Designing a minibinder against a putative pre-16S rRNA nuclease

The starting design was an 82-residue minibinder that laid its third strand alongside a strand of the target, a putative pre-16S rRNA nuclease from Acidobacteriota.

Starting binder: MSEEDLSPELRRLFRAVQEVGENGESPDGRIRVRPVPDSDDPSRSQLVVSDSSDEDGELNIYYLSPRGLERLRRLFDEIRAQ

Target: MNEVPETSVYRRGNQPQTPPTGKRLLAFDLGTKRVGVAVSDELWITVRALPYLRRTNWKKLLRDIAELQRTYDAQTIVVGLPLRLDGSEGEAADDARRIARNLSLSLDLPVWMQDERLTSRAAEESLRASGLTNDAIKERVDGAAAALILRDFIDQRARE

The predicted pose of the binder on its target:
């Protein structure tokens, strides 16, 4: 019997098993052209959508994320896991896991995977409810999706 | 804990929640709070705060769950008790 456990976090063994309280969380929604970004407050009460990053190459992405990590002093990163509708992993999920592992190694921080199947439609709905024009929604939907990913991550941990 | 100990985001939300009337808007309309129910899963309902009152006029969008709102209210109560 070959058992291969699915990884929900990429971290070193000497790092905490749970995200440290009192520090902000950063979340990313990895799109092919745009990366959605969101950040929590230090008490994990609210999440704020941030401007998207342009996705070009790994070195540029790492540089941009490292700058955000320093700006907010985030000690945990959350990356959306783009599952297929049936919950299986495909090429998009494989790519997200590769990026998450490389971020964890490069930044020396835990990186968590978060199921994102419920967030994309909700992100657009939240912006439309706030009265934004269609153009403003297009500009902000990536950040809203990342914010909902992060909110789900926080809420799931509060139930533990 | 005093208001000065809050992060800038929490301090803005602390003040914003106090300024918003029953219609969900501040008097100048720059802060809006909207409940956004989730028709498929009511437990995923949320509050969305749109805030354009920063000095640079940029729109900031915050998300709070019902649990997050309760925690924020408790934090406000602790601050006012001091």
């Amino acid at each position: 019997m070959n058992e291969v456990p699915e990884t929900s976090v990429y971290r070193r063994g000497n790092q905490p098993q749970t995200p440290p309280t009192g520090k902000r969380l950063l979340a990313f929604d990895l799109g092919t052209k745009r990366v959605g970004v969101a950040v929590s407050d230090e008490l994990w009460i609210t999440v704020r959508a941030l401007p998207y990053l342009r996705r070009t190459n790994w070195k540029k992405l790492l540089r941009d994320i490292a700058e955000l990590q320093r700006t907010y002093d985030a000690q945990t990163i959350v990356v959306g896991l783009p599952l297929r509708l049936d919950g299986s992993e495909g090429e998009a999920a494989d790519d997200a896991r590769r990026i998450a592992r490389n971020l964890s190694l490069s930044l020396d921080l835990p990186v968590w995977m978060q199921d994102e199947r419920l967030t994309s439609r909700a992100a657009e709905e939240s912006l439309r409810a706030s009265g934004l024009t269609n153009d403003a929604i297009k500009e902000r939907v990536d950040g809203a999706a990342a914010a909902l990913i992060l909110r789900d991550f926080i809420d799931q941990r509060a139930r533990e | 804990m005093s208001e000065e100990d809050l992060s800038p985001e929490l301090r803005r939300l602390f003040r914003a929640v106090q300024e918003v009337g029953e219609n969900g808007e501040s008097p100048d309309g720059r802060i809006r709070v909207r409940p956004v129910p989730d028709s498929d899963d009511p437990s995923r309902s949320q509050l969305v705060v749109s805030d354009s009152s920063d000095e640079d006029g940029e729109l900031n969008i915050y998300y709070l769950s019902p649990r997050g709102l309760e925690r924020l209210r408790r934090l406000f109560d602790e601050i006012r008790a001091q």

Binder I61 and Y63 paired with the backbone of target A49 and V47, while the Y63 ring reached toward the target's helices. The binder's two helices covered the target loop from D41 to T46, and salt bridges linked binder E9 to target R24 and R48, and binder R44 to target D152. All structures and effects on binding here were computed, and none was tested by experiment.

1. The first mutant combined Y62F and L64F in the binder's third strand, where Y62 lay against target R48 and L64 against target T46. It scored below the starting design. Both phenylalanines touched target T46, and F62 kept R48, but binder L13 lost T46 and two hydrogen bonds disappeared elsewhere. The rings may have crowded this patch.

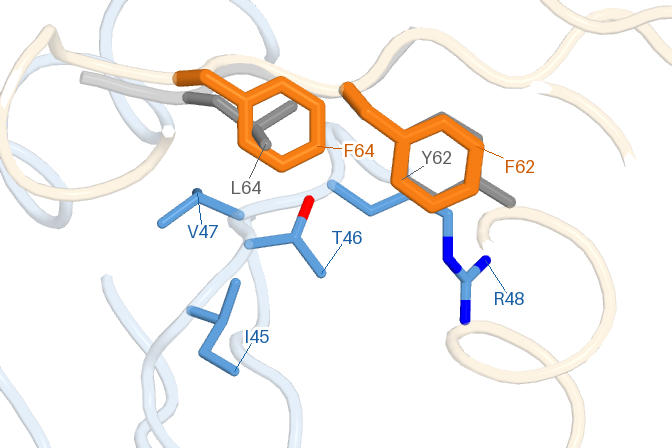
Y62F and L64F beside target I45, T46, V47 and R48, with old side chains gray, new ones orange and target residues blue. In every panel, a dashed line is a polar contact in that particular model; the text follows the consensus of the predictions, so the two can differ.

2. Next came R32Q, L59Y and L64A. Binder R32 hydrogen-bonded to the backbone of target S130, L59 rested on target L132 and R140, and L64 on target T46. The mutant came out behind in the prediction. Q32 and A64 only grazed the target, and Y59 kept its packing but lost a backbone hydrogen bond to R140. Together, these losses probably loosened the fit.

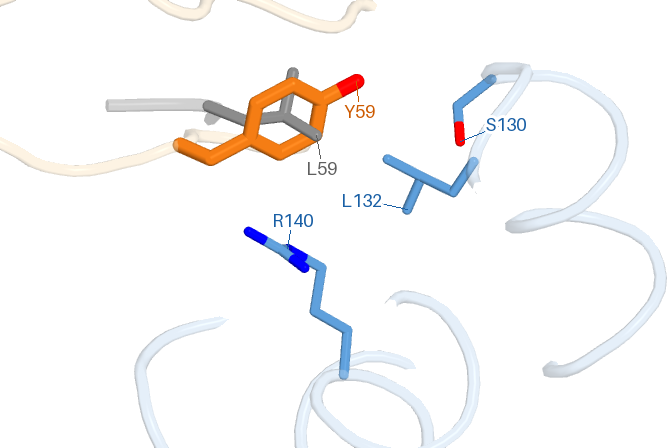
L59Y with target S130, L132 and R140.

3. E9Y replaced the glutamate bridging target R24 and R48, while Y63H replaced the ring nestled among target V47, S126, A144, A147 and L148. Predicted affinity decreased. Y9 found target S40, D41, T46 and R48 but could form no salt bridges, and H63 retained only V47 and A147. Smaller and more polar, histidine likely filled this mostly hydrophobic pocket poorly.

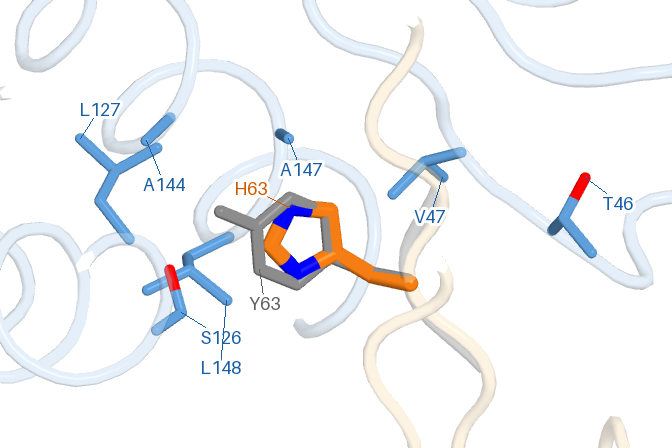
Y63H with target T46, V47, S126, L127, A144, A147 and L148.

4. Y63R changed that same pocket residue, together with L10E in the first helix, where leucine touched target D41, L43 and I45. This mutant scored far below the running best, and no reliable bound arrangement emerged. Either charge could have been costly: arginine among nonpolar side chains, or glutamate beside the target's acidic D41.

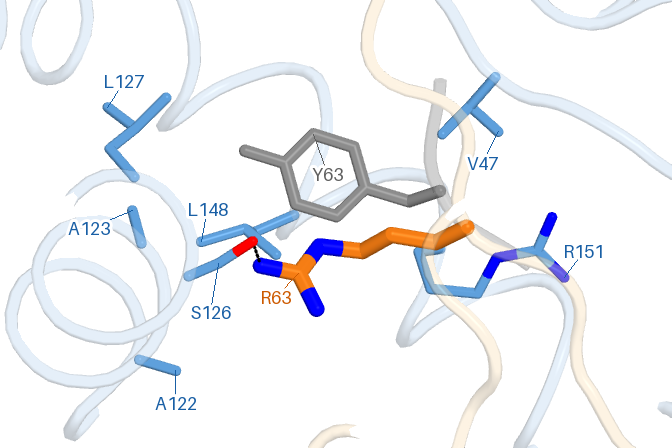
Y63R with target V47, A122, A123, S126, L127, L148 and R151.

5. I61Y and Y63L altered the two binder residues paired with target A49 and V47. They were predicted to weaken binding greatly. Y61 touched target I137 but lost its strand pairing, while L63 reached V47, L127 and A147 but missed A144 and L148. A broken pairing and an underfilled pocket were both plausible causes.

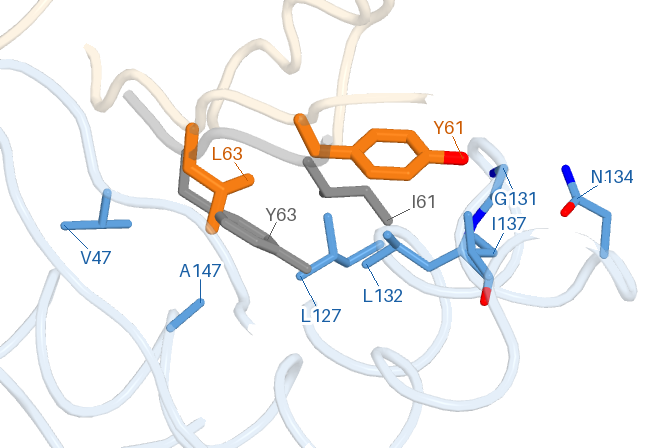
I61Y and Y63L with target V47, L127, G131, L132, N134, I137 and A147.

6. S50F and Y63F each replaced a hydroxyl-bearing residue: binder S50, in the second strand, hydrogen-bonded to target S130, and Y63 to target S126. The mutant came out ahead in the prediction and became the running best. F50 packed against target L127 and I137, F63 added A123 and L127 to its pocket contacts, and binder R34 gained hydrogen bonds to target S126 and S130. Greater hydrophobic burial probably outweighed the lost hydroxyls, though neither mutation was tested alone.

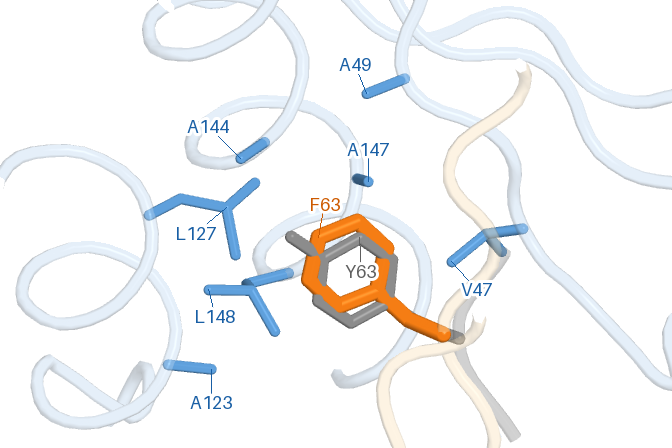
Y63F with target V47, A49, A123, L127, A144, A147 and L148.

7. On this new background, R34G removed the first-strand arginine bonded to target S126 and S130, and E58D shortened a loop glutamate paired with target R140. The pair was expected to reduce affinity. Neither replacement held a steady contact. Aspartate presumably fell short of R140, and glycine may also have made its strand more flexible.

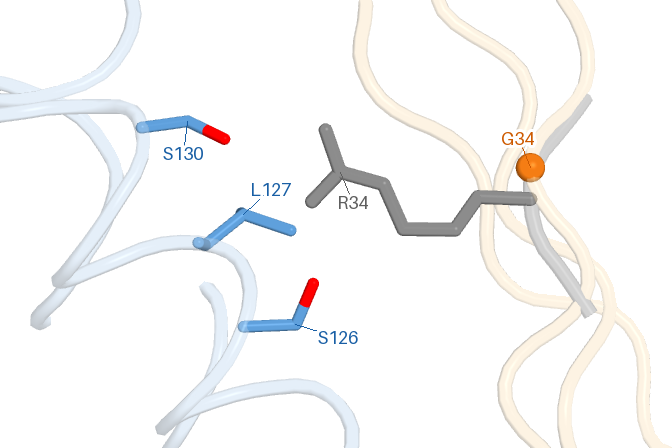
R34G with target S126, L127 and S130.

8. Q46R, L59A and L75F followed. Binder Q46, in a loop, touched target A123 and L148; L59 lay on target A136 and I137; and L75, in the second helix, skimmed target L43 and I45. Predicted affinity fell sharply. R46 sat against target R151, A59 kept only a backbone hydrogen bond to R140, and F75 made no lasting contact. Charge repulsion likely compounded the lost packing.

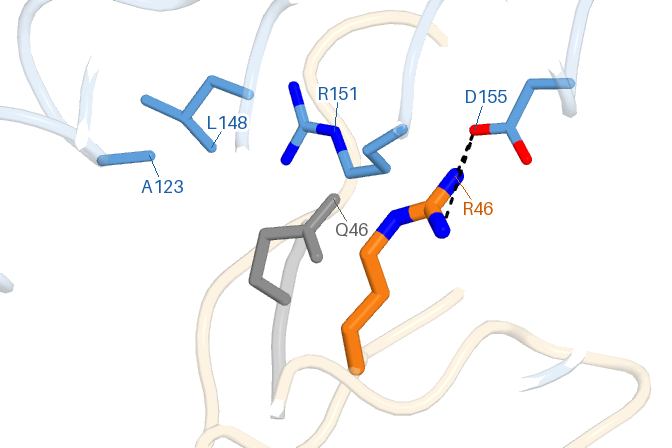
Q46R with target A123, L148, R151 and D155.

9. L10I and L64K changed two binder leucines, one against target D41 and L43, the other against target I45 and T46. The mutant came out far behind in the prediction, without a dependable placement on the target. Lysine may have been ill suited beside I45, but even isoleucine, branching close to the backbone, could have disturbed the helix.

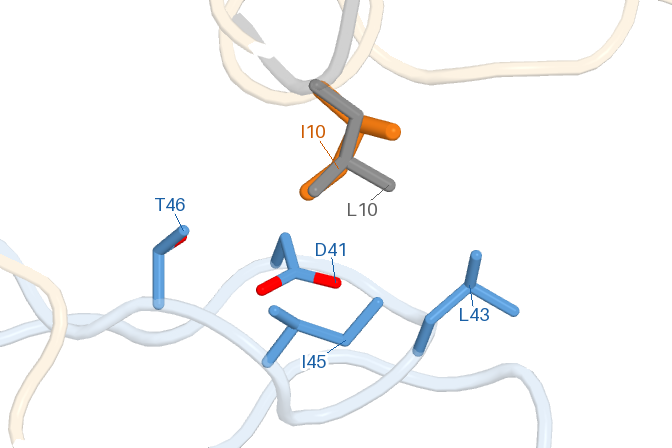
L10I with target D41, L43, I45 and T46.

10. E58F and R71Y put rings in place of two charges. Binder E58 paired with target R140, while R71, in the second helix, lay on target I45 and hydrogen-bonded to the backbone of L43 and W44. The mutant scored below the running best. The binder shifted, with F58 touching target P51 and Y71 keeping only I45. The added packing apparently did not repay the lost polar contacts.

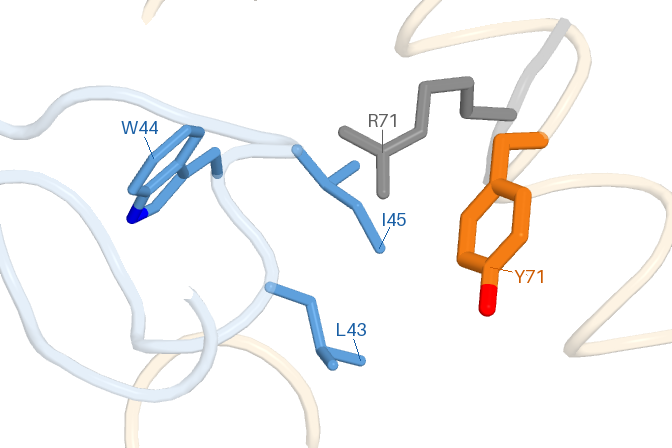
R71Y with target L43, W44 and I45.

11. R44E reversed the charge of a binder loop residue that bridged to target D152 and both packed against L118 and bonded to its backbone. Alongside it, L72Q replaced a second-helix leucine on target I45. Predicted affinity dropped. Neither new residue engaged the target steadily, consistent with D152 repelling glutamate and I45 preferring a nonpolar partner.

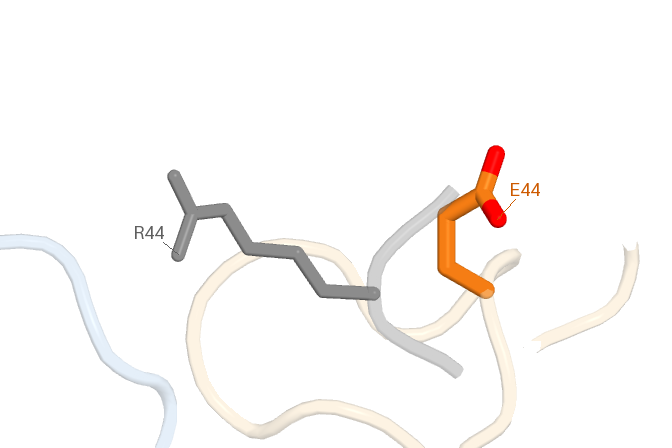
R44E, with the old binder laid onto the new pose and no target residue near enough to draw.

12. Q46P and L59P placed prolines in binder loops that touched target A123 and L148, and A136, I137 and R140, respectively. They were predicted to weaken binding. P46 touched target R151 instead, and P59 kept only R140, without the backbone hydrogen bond. Proline's short, rigid ring probably could not reproduce the earlier packing.

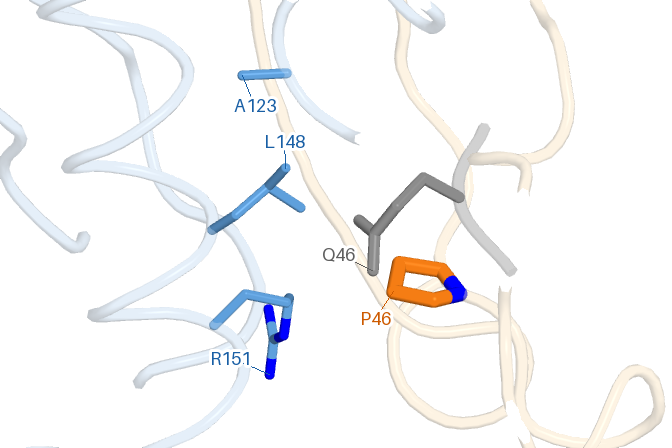
Q46P with target A123, L148 and R151.

13. L13E, in the first helix, and P37K, in a loop, added charges where the binder merely brushed target T46 and A122. The mutant came out behind in the prediction. E13 gained a hydrogen bond to T46, and K37 barely reached target E125. These contacts did not explain the decline, although stripping water from glutamate may have cost more than its bond returned.

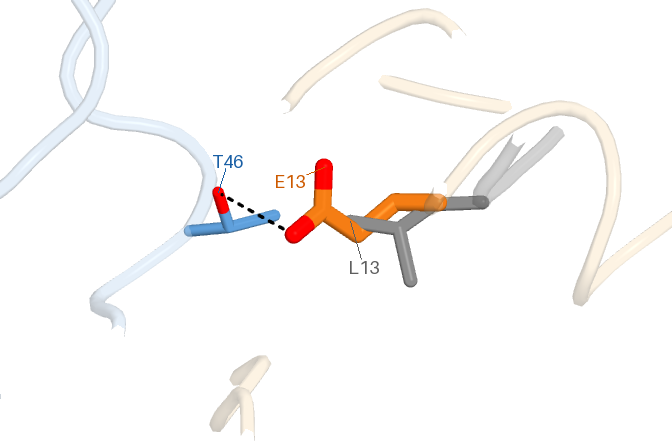
L13E with target T46.

14. F14I, I31T and S39D fell in the binder's first helix, first strand and a loop, none in steady contact with the target. The trio scored above the running best and replaced it. The new residues also stayed clear, but binder S7 gained hydrogen bonds to target E42, and binder Q46 one to target R151. Binder R34 lost its bonds to target S126 and S130, suggesting they were dispensable. The benefit was presumably indirect and could not be assigned to one mutation.

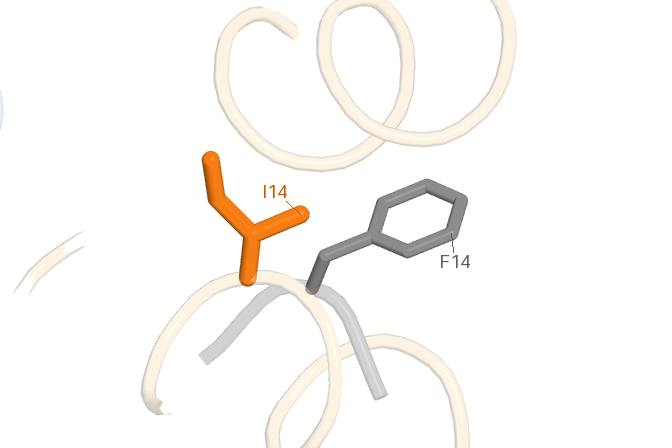
F14I, with no target residue near enough to draw.

15. I61R, L72E and L75F were made on that design. Binder I61 paired with target A49 and packed against I137 and R140, L72 rested on target I45, and L75 lightly touched L43 and I45. The mutant was expected to reduce affinity severely, and its binding position could not be modeled with confidence. Arginine near target R140 and glutamate against hydrophobic I45 were likely liabilities.

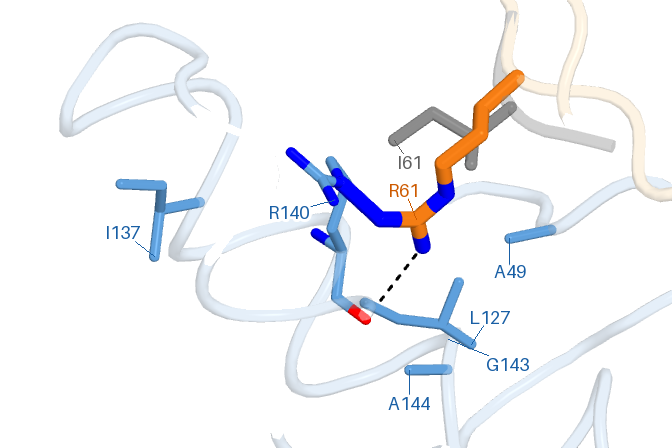
I61R with target A49, L127, I137, R140, G143 and A144.

16. L10K, F50I and L75N changed the binder leucine on target D41, E42 and L43, the ring on target L127, and the leucine bordering L43 and I45. Predicted affinity decreased steeply. K10 formed a salt bridge with D41 but lost E42 and L43, while I50 and N75 made only glancing contact. One new charge pair apparently could not replace close nonpolar packing.

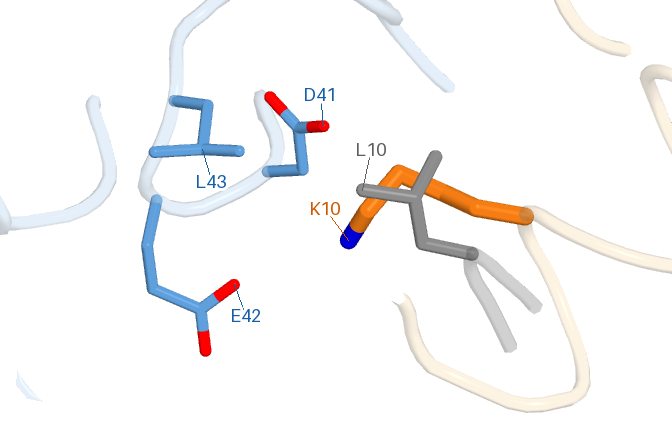
L10K with target D41, E42 and L43, the old binder laid onto the new pose.

17. L6A and D38S trimmed two binder loop residues, the first just reaching target E42 and L43, the second target S120. The mutant scored below the running best. A6 only brushed L43, S38 had no steady contact, and binder S7 lost its backbone hydrogen bond to target E42. L6 may have helped position its neighbor.

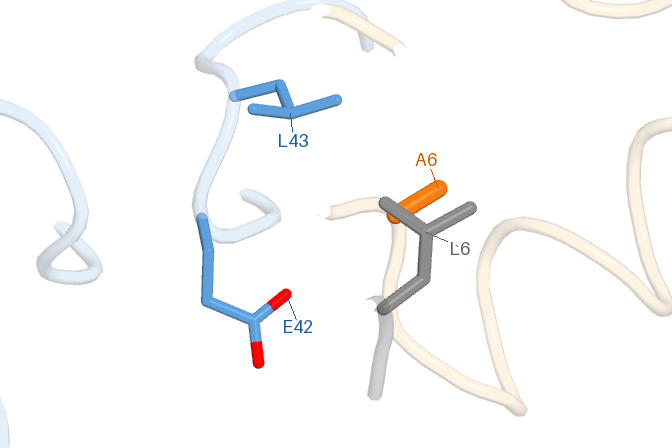
L6A with target E42 and L43.

The best design overall was mutant 14, carrying S50F, Y63F, F14I, I31T and S39D. It scored far above the start, with a confidently predicted interface.

Final binder: MSEEDLSPELRRLIRAVQEVGENGESPDGRTRVRPVPDDDDPSRSQLVVFDSSDEDGELNIYFLSPRGLERLRRLFDEIRAQ

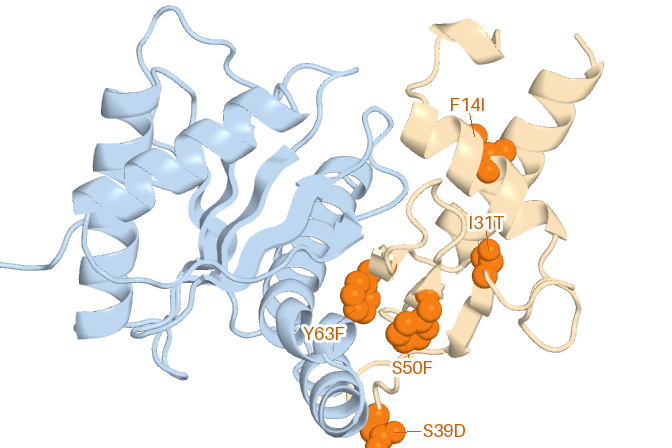
The final complex, with the target pale blue, the binder pale orange and side chains that differ from the start as orange spheres.

Because mutations always came in groups, preferences at single positions remained inferences. The predictions favored a binder strand paired with target V47 and A49, with isoleucine at binder 61 and phenylalanine at 63 filling the pocket of target A123, A144, A147 and L148. They favored another phenylalanine at binder 50, against target L127, and leucines at 10, 59, 64 and 72 covering the target's D41 to T46 loop and I137. Around this core, they favored matched polar partners: binder E9 for target R24 and R48, R44 for target D152, Q46 for target R151, and R71 for the backbone of target L43. They disfavored charges in place of packed nonpolar residues, like charges facing target R140, R151 or D152, prolines in the contacting loops, and smaller or nonaromatic side chains at binder 63.